Nanobody design against a Roseateles lipase modulator

The target is a lipase modulator from Roseateles, possibly a single domain of the full protein.

Target sequence: MDEATRLDVEKLFSLNEPAARVRKQRMLEASLPPDAAREFAALMSRYDHYQEAQFQQLPPGEAAHSRADAMAQFDRLRALRVQYFGALLAERLYGAEEAQQLKLLAQFPIDPRP

The binder is a 123-residue nanobody (VHH), numbered sequentially rather than by an antibody scheme.

Starting sequence: QVQLVESGGGLVQAGGSLRLSCTASGRISINTPIAWFRQAPGKERDRVSAISLINGNIWYHDSVKGRFTISRDNAKNTVYLQMNSLKPEDTAVYYCAAIVPLGGYWPLAEYYWGQGTQVTVSS

This is the structural model for those sequences.
């Protein structure tokens, strides 16, 4: 599993309401060989639980008072991903994106929110 | 580019109810959570509630749990905040925001704020 697979999972979530997403997931699984369908269903479930944990533990709009605070929040997000996917899979799913986010964070000031 | 307009604020007695609406113009990615914030006079803007468009996850600040309910009507590009059992300490300007994350990472997110709607709760 890799970043391309994560993007497919995110696309399914991002393009559908929850009920429609479940129906489309089942249709996709029916079109896959049994082992691939099982692996895909497991990934979808781990992603769903990760998203719920992220929303509760790192809710949108958490304030960052400095670049150091923003880096600490980034590190907490990465740790949560490792918790739900394990280090190897988390690196495959998010590694390239996280590397780019680190570069952007280091270059840009954090603006105060109104 | 997203523009948000809040409505539904007003004056209400303690114990009363109001429903706020946040209508988005333009297209919002399902990865873009919508959140309600509030700002009382002389205070910083605080988070009230948020809704994820990915899987419908909802977050509430502890001070409003059980009294406020966030919901969305996708057909109308509108998010609602149903506020029940209102208290004088809920008095604030309420803002909605679309939080456009850079890969789900909030400190780099771009915020698109509404202009706010006043909620006043009298004793």
């Amino acid at each position: 599993m890799d970043e391309a697979t994560r993007l497919d999972v995110e696309k399914l979530f991002s393009l559908n309401e929850p009920a429609a997403r479940v129906r489309k997931q089942r249709m996709l699984e029916a079109s896959l060989p049994p082992d691939a369908a099982r692996e895909f269903a497991a990934l979808m479930s781990r992603y769903d639980h990760y998203q719920e944990a992220q929303f509760q533990q790192l809710p949108p709009g958490e304030a960052a008072h400095s670049r150091a605070d923003a880096m600490a929040q980034f590190d907490r997000l990465r740790a949560l991903r490792v918790q739900y996917f394990g280090a190897l899979l988390a690196e495959r799913l998010y590694g390239a994106e996280e590397a780019q986010q680190l570069k952007l964070l280091a270059q840009f000031p954090i603006d105060p929110r109104p | 580019q997203v523009q948000l307009v809040e409505s539904g604020g007003g004056l209400v007695q303690a114990g009363g109810s109001l429903r706020l609406s946040c209508t988005a113009s333009g297209r919002i990615s399902i990865n873009t959570p919508i959140a309600w914030f509030r700002q009382a006079p002389g205070k910083e803007r605080d988070r009230v509630s948020a809704i994820s468009l990915i899987n419908g996850n909802i977050w509430y600040h502890d001070s409003v749990k059980g009294r406020f309910t966030i919901s969305r009507d996708n057909a109308k590009n509108t998010v609602y905040l149903q506020m029940n059992s209102l208290k004088p300490e809920d008095t604030a300007v309420y803002y909605c925001a679309a939080i456009v994350p850079l890969g789900g990472y909030w400190p780099l997110a771009e915020y698109y704020w509404g202009q706010g709607t006043q909620v006043t709760v009298s004793s």

The site is mostly helical. In the starting design, CDR1 and CDR2 lie against target Phe13, Ser14, Phe55 and Gln56, while CDR3 covers target Phe74, Leu77, Gln101, Leu104 and Leu105. Framework Arg47 meets the target loop around Pro60. All structures and binding effects here are computed rather than measured, and may be mistaken.

Variant 1. Incorporating p.Ile58Thr + p.Leu102Phe is predicted to boost affinity. In CDR3, Phe102 keeps the backbone hydrogen bond to target Gln101 and extends its packing from target Leu104 to Gln100 and Gln101. In CDR2, Thr58 loses the backbone bond to target Gln56. The broader aromatic contact plausibly drives the gain, though the mutations are not separated. This variant becomes the current lead.

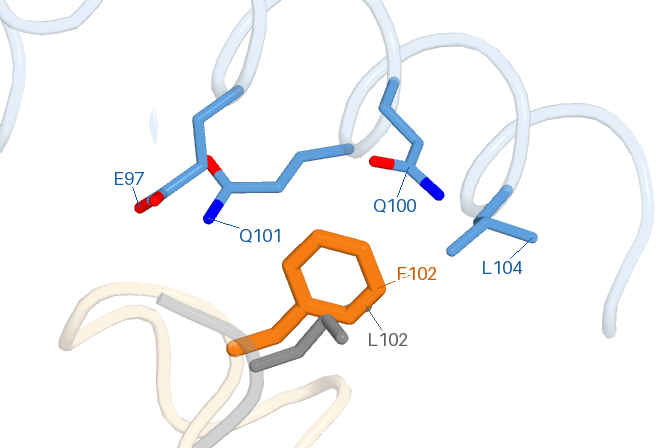
Close-up of p.Leu102Phe near target Gln100, Gln101 and Leu104, with the old side chain gray, the new one orange and target residues blue. The close-ups each come from a single predicted structure, whose polar contacts are dashed; a bond that most other predictions lack is treated as absent in the text.

Variant 2. Carrying p.Leu53Trp + p.Thr58Ile + p.Phe102Leu, the binder is predicted to bind less well than the current lead. Both earlier mutations are undone: Ile58 regains its backbone bond to target Gln56, but Leu102 only grazes target Gln101 and Leu104. In CDR2, Trp53 finds no lasting contact, where leucine brushed target Asn16. The result fits a preference for the ring at 102, and the lead stands.

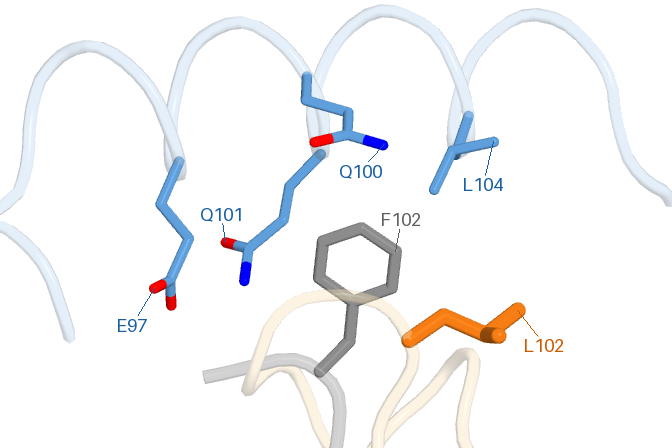
Close-up of p.Phe102Leu beside target Gln100, Gln101 and Leu104.

Variant 3. The binder is changed by p.Ile54Thr + p.Leu108Ser, and a large impairment of binding is predicted. In the lead, CDR2 Ile54 rests on target Phe13 and CDR3 Leu108 on target Gln101. Both become smaller and polar, which could remove useful nonpolar surface, but the variant cannot be placed reliably on the target. Neither mutation is kept.

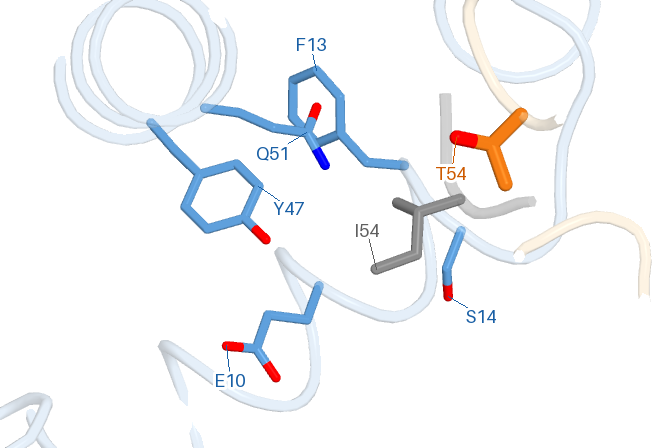
Close-up of p.Ile54Thr near target Phe13, Ser14 and Gln51.

Variant 4. Modeled here is p.Ile30Ser + p.Pro33Ala + p.Ile54Ser, which appears to enhance binding. In CDR1, Ser30 still meets target Ser14, and Ala33 still meets target Phe55 and Pro60. Ser54 gives up packing on target Phe13 for glancing contacts nearby. These contacts do not explain the gain, but tolerance of serine at 54 casts suspicion on p.Leu108Ser in variant 3. All three mutations join the lead.

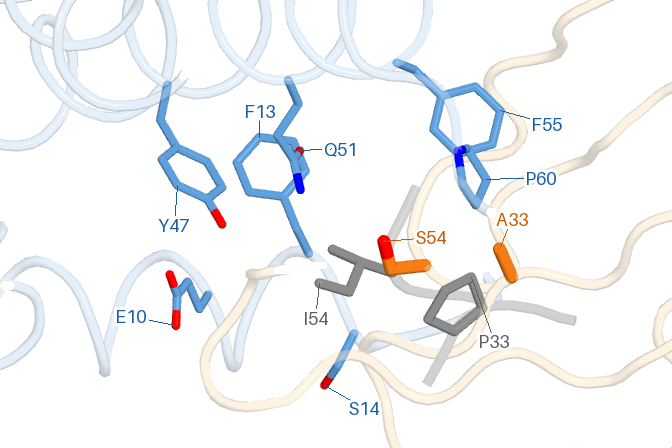
Close-up of p.Ile54Ser and p.Pro33Ala with target Phe13, Ser14, Phe55 and Pro60.

Variant 5. The p.Asn55Arg + p.Asn57Phe change is predicted to help binding. In CDR2, Arg55 preserves the hydrogen bond to target Gln51, packs against target Phe13 and forms a salt bridge with target Asp48, despite the like charge of target Arg21 nearby. Phe57 adds target Gln51 to the contacts asparagine made with target Glu52 and Phe55. Charge pairing and wider packing may both contribute, and the pair is carried forward.

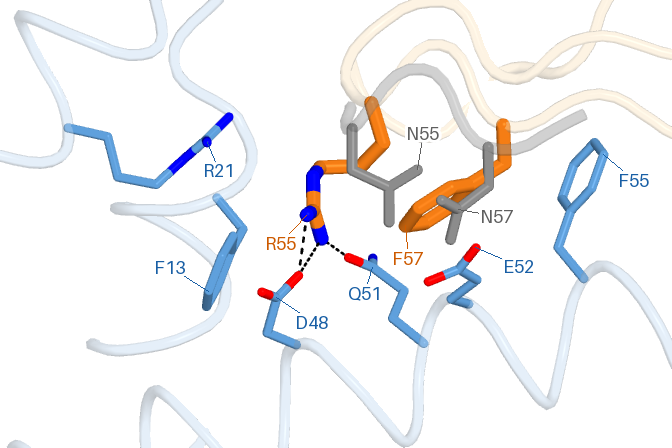
Close-up of p.Asn55Arg and p.Asn57Phe among target Phe13, Arg21, Asp48, Gln51, Glu52 and Phe55.

Variant 6. The interaction between the target and the p.Ala33Val + p.Phe57Tyr variant is predicted to suffer. Tyr57 retains the ring's packing and adds hydrogen bonds to target Asp48, while Val33 reaches target Phe55 as well as Pro60. However, binder Arg55 loses its bond to target Gln51, and binder Ala50 leaves target Pro60. The larger side chains may disturb their neighbors, so the new bonds bring no net benefit. The lead is unchanged.

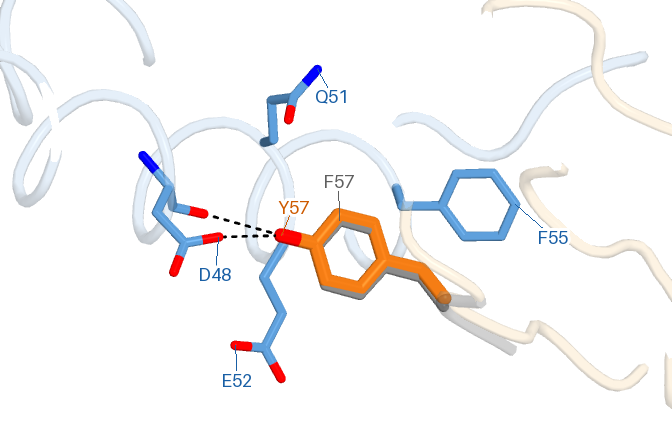
Close-up of p.Phe57Tyr with target Asp48, Gln51, Glu52 and Phe55.

Variant 7. Incorporating p.Phe57Lys + p.Gly104Ile is expected to reduce affinity sharply. No trustworthy pose emerges. Lysine removes the ring lying on target Gln51, Glu52 and Phe55, and isoleucine adds bulk where the CDR3 glycine backbone bonds to target Gln54. Either could be responsible, and both are dropped.

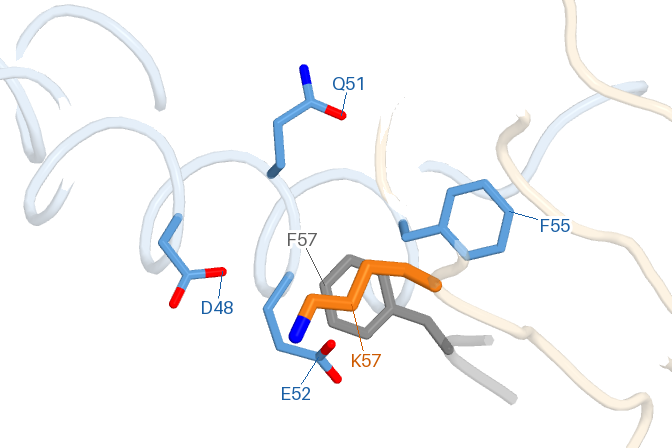
Close-up of p.Phe57Lys near target Asp48, Glu52 and Phe55.

Variant 8. With p.Ser54Trp + p.Trp59Leu, the binder's predicted binding falls below the current lead's. Trp54 moves from serine's contact with target Ser14 to pack on target Met44, Tyr47 and Gln51, bonding to target Arg21 and Asp48. In CDR2, Leu59 still covers target Phe55 and Pro59. Meanwhile, binder Arg47 loses its contacts with target Pro59, Gly61 and Glu62, suggesting that the binder shifts at the expense of this loop. The lead stays.

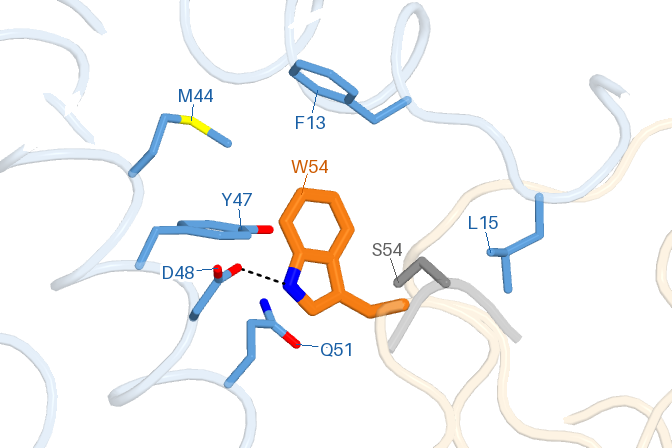
Close-up of p.Ser54Trp with target Met44, Tyr47, Asp48 and Gln51, the old binder laid onto the new pose.

Variant 9. The binder is changed by p.Ser54Arg + p.Tyr105Leu, with essentially no net effect on predicted binding. Arg54 stays on target Ser14 and adds a hydrogen bond to target Asn16. In CDR3, Leu105 loses tyrosine's bond to the target Ala70 backbone but still packs on target Gln73, Phe74, Leu77 and Leu105. The tyrosine seems dispensable, unless the two effects cancel. Neither mutation is adopted.

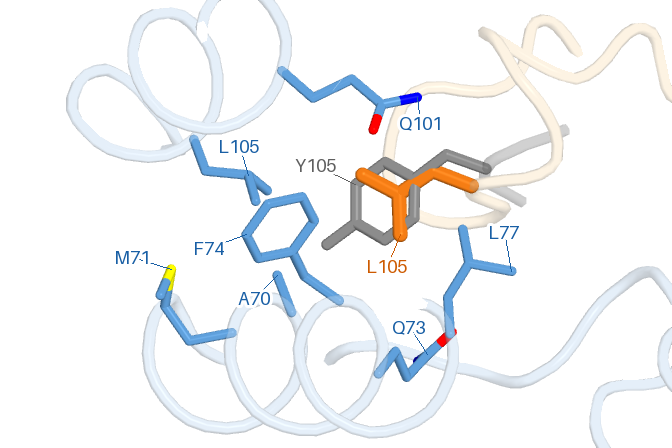
Close-up of p.Tyr105Leu among target Ala70, Gln73, Phe74, Leu77 and Leu105.

Variant 10. The modeled mutations are p.Ile51Pro + p.Thr58Ile, and they appear to impair binding severely. The complex has no dependable pose. In the lead, CDR2 Ile51 only brushes target Phe55, and the Thr58 backbone bonds to target Gln56. Earlier designs dock with Ile58, so proline is the likelier cause: it lacks a backbone NH and could distort the strand supporting CDR2. The lead is retained.

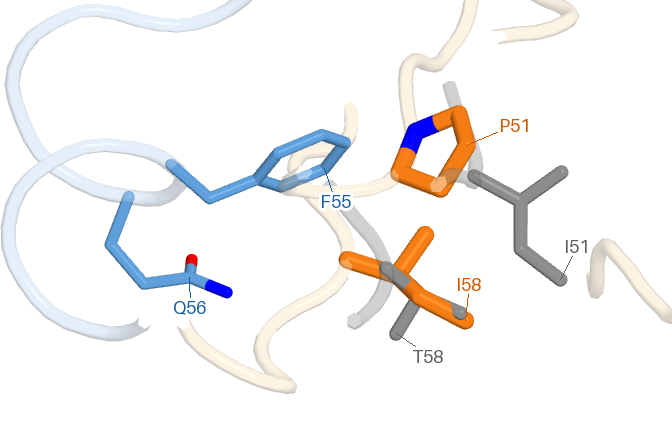
Close-up of p.Thr58Ile and p.Ile51Pro near target Phe55 and Gln56, the variant laid onto the earlier design's pose.

Variant 11. The p.Ile28Leu + p.Asn31Asp + p.Gly103Leu change is predicted to hurt binding. Neither CDR1 position holds a stable contact before or after. In CDR3, Leu103 keeps its backbone bond to target Gln101 and adds packing on target Gln100, but binder Phe102 and Gly104 lose their backbone bonds to target Gln101 and Gln54, respectively. This loop may need glycine's conformational freedom. The variant is set aside.

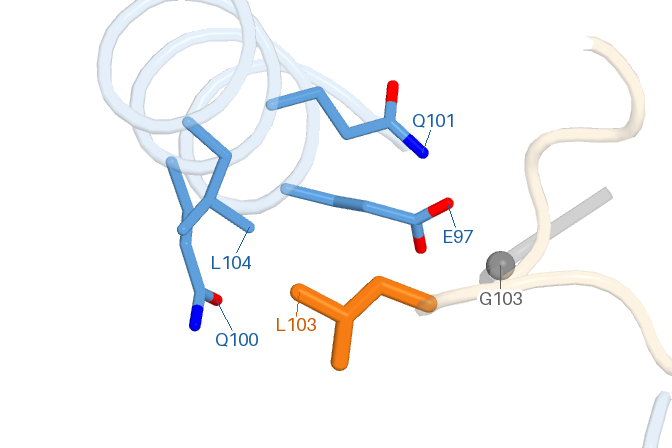
Close-up of p.Gly103Leu beside target Glu97, Gln100 and Gln101.

Variant 12. The interaction between the target and the p.Ile51Met + p.Thr58Ser variant is computed to be about the same. Met51, like isoleucine, only skims target Phe55. Ser58 keeps the bond to target Gln56, which uses the binder's backbone and so needs no particular side chain. The current lead remains.

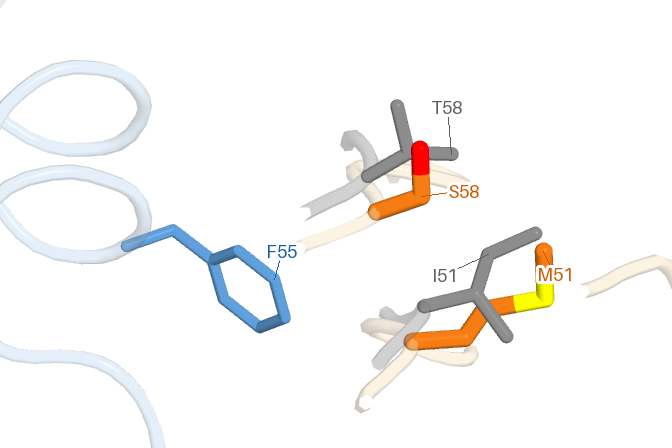
Close-up of p.Thr58Ser and p.Ile51Met near target Phe55.

Variant 13. Incorporating p.Tyr105Ser + p.Pro107Val is predicted to raise affinity. Ser105 surrenders tyrosine's packing and its bond to target Ala70. Val107 packs on target Ala70, Gln73 and Phe74, where proline met target Ala64 and Gln73. Binder Trp106 trades a bond to target Leu58 for packing on target Phe55, and binder Ser30 gains a bond to the target Ser14 backbone. Valine appears to take over part of the nonpolar patch as CDR3 resettles. Both mutations enter the lead.

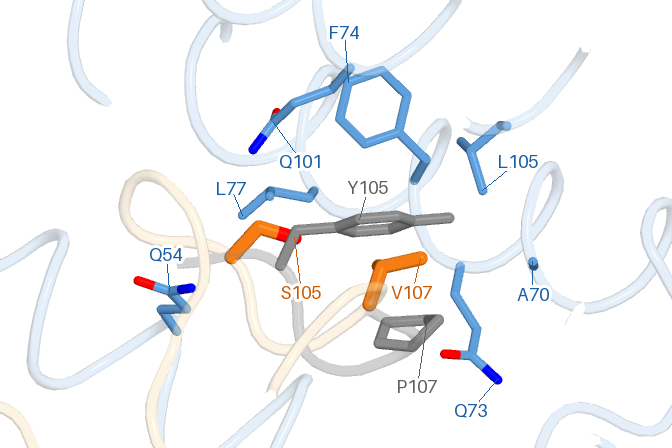
Close-up of p.Tyr105Ser and p.Pro107Val with target Ala70, Gln73, Phe74 and Leu77.

Variant 14. Carrying p.Ser30Glu + p.Gly104Ile, the binder is predicted to bind far less well than the current lead. Glu30 leaves target Ser14 for Asn16, losing serine's hydrogen bond. Ile104 abandons target Gln54 for Arg81, Tyr94 and Glu97, and binder Trp106 comes off target Phe55. Together with variant 7, this suggests that isoleucine at 104 displaces CDR3, though it is never tested alone. Both mutations are discarded.

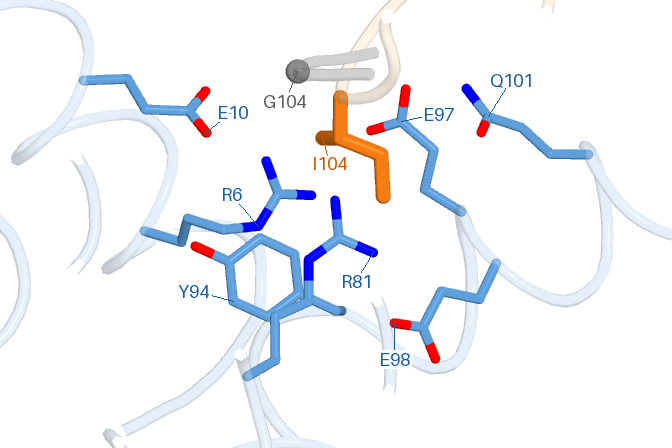
Close-up of p.Gly104Ile near target Arg81, Tyr94 and Glu97.

Variant 15. The binder is changed by p.Ser30Tyr + p.Gly103Pro, and the predicted result is a large loss of binding. Tyr30 packs on target Ser14 and Leu15 but lacks serine's hydrogen bond. Pro103, like glycine here, makes little contact, yet binder Phe102 loses its hold on target Gln101 and binder Gly104 its bond to target Gln54. The echo of variant 11 points to altered backbone geometry. The lead holds.

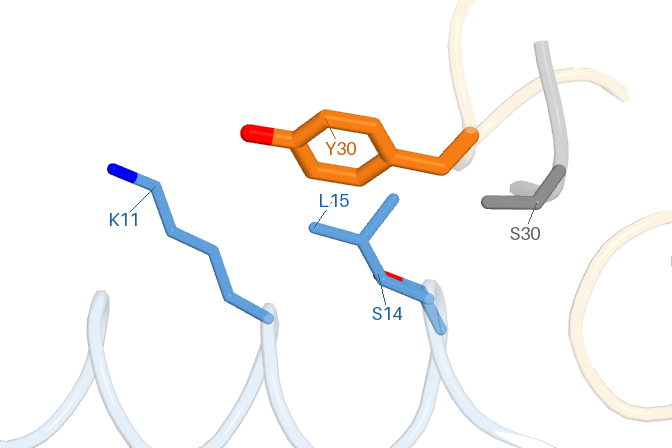
Close-up of p.Ser30Tyr with target Lys11, Ser14 and Leu15.

Variant 16. Modeled in this case is p.Ser30Leu + p.Phe57Asn + p.Thr58Ile, which appears to impair binding greatly. Leu30 packs on target Ser14 and Leu15 without the hydrogen bond. Asn57 bonds to target Glu52 but packs only on target Phe55, and binder Arg55 loses its bond to target Gln51. Ile58 keeps the backbone bond to target Gln56. Losing the ring and the serine bond probably outweighs the new contacts, and nothing is carried forward.

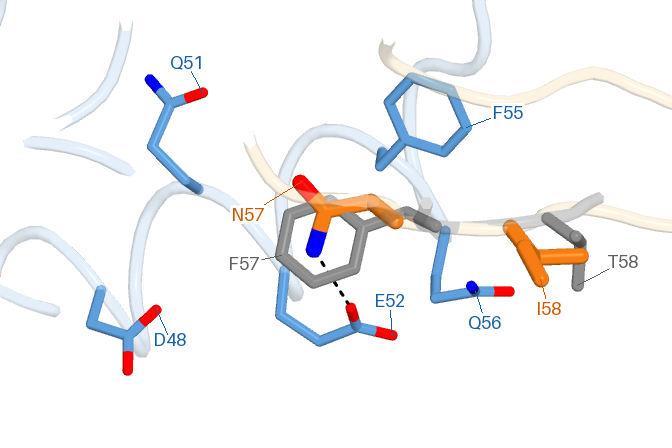
Close-up of p.Phe57Asn and p.Thr58Ile with target Gln51, Glu52, Phe55 and Gln56.

The best design is variant 13, with a confidently modeled interface and much better predicted binding than the start. It carries p.Ile30Ser + p.Pro33Ala + p.Ile54Ser + p.Asn55Arg + p.Asn57Phe + p.Ile58Thr + p.Leu102Phe + p.Tyr105Ser + p.Pro107Val.

Final sequence: QVQLVESGGGLVQAGGSLRLSCTASGRISSNTAIAWFRQAPGKERDRVSAISLSRGFTWYHDSVKGRFTISRDNAKNTVYLQMNSLKPEDTAVYYCAAIVPFGGSWVLAEYYWGQGTQVTVSS

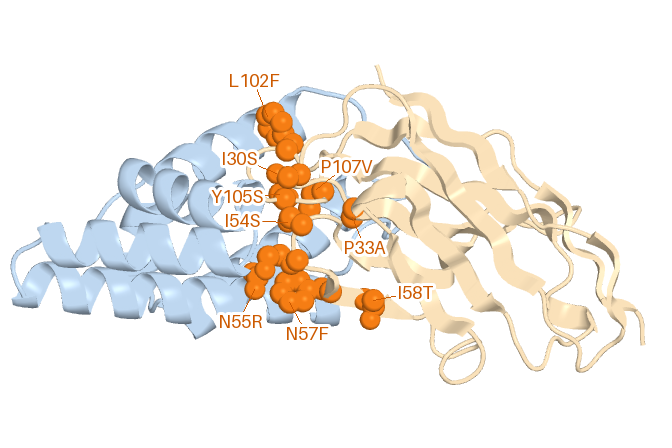
The final complex, with the target pale blue, the binder pale orange and side chains that differ from the start as orange spheres.

Because the mutations come in groups, preferences at single positions remain inferences. The predictions favor a binder that covers target Phe55 and Pro60 with nonpolar side chains, notably Trp59 and Trp106, while its Arg47 bonds to that target loop's backbone. In CDR2, they favor Arg55 opposite target Asp48 and Phe57 across target Gln51, Glu52 and Phe55. In CDR3, they favor Phe102 on target Gln101 and Leu104, Val107 on target Phe74, and Leu108 on target Leu104 and Leu105. Small residues suit binder positions 30 and 33, with Ser30 bonding to target Ser14, while 54, 58 and 105 allow some variety.

The predictions disfavor replacing binder Gly103 or Gly104, putting proline at 51, shrinking Leu108, and exchanging Phe57 for a more polar residue. They also caution against added bulk that wins local contacts while neighboring hydrogen bonds are lost.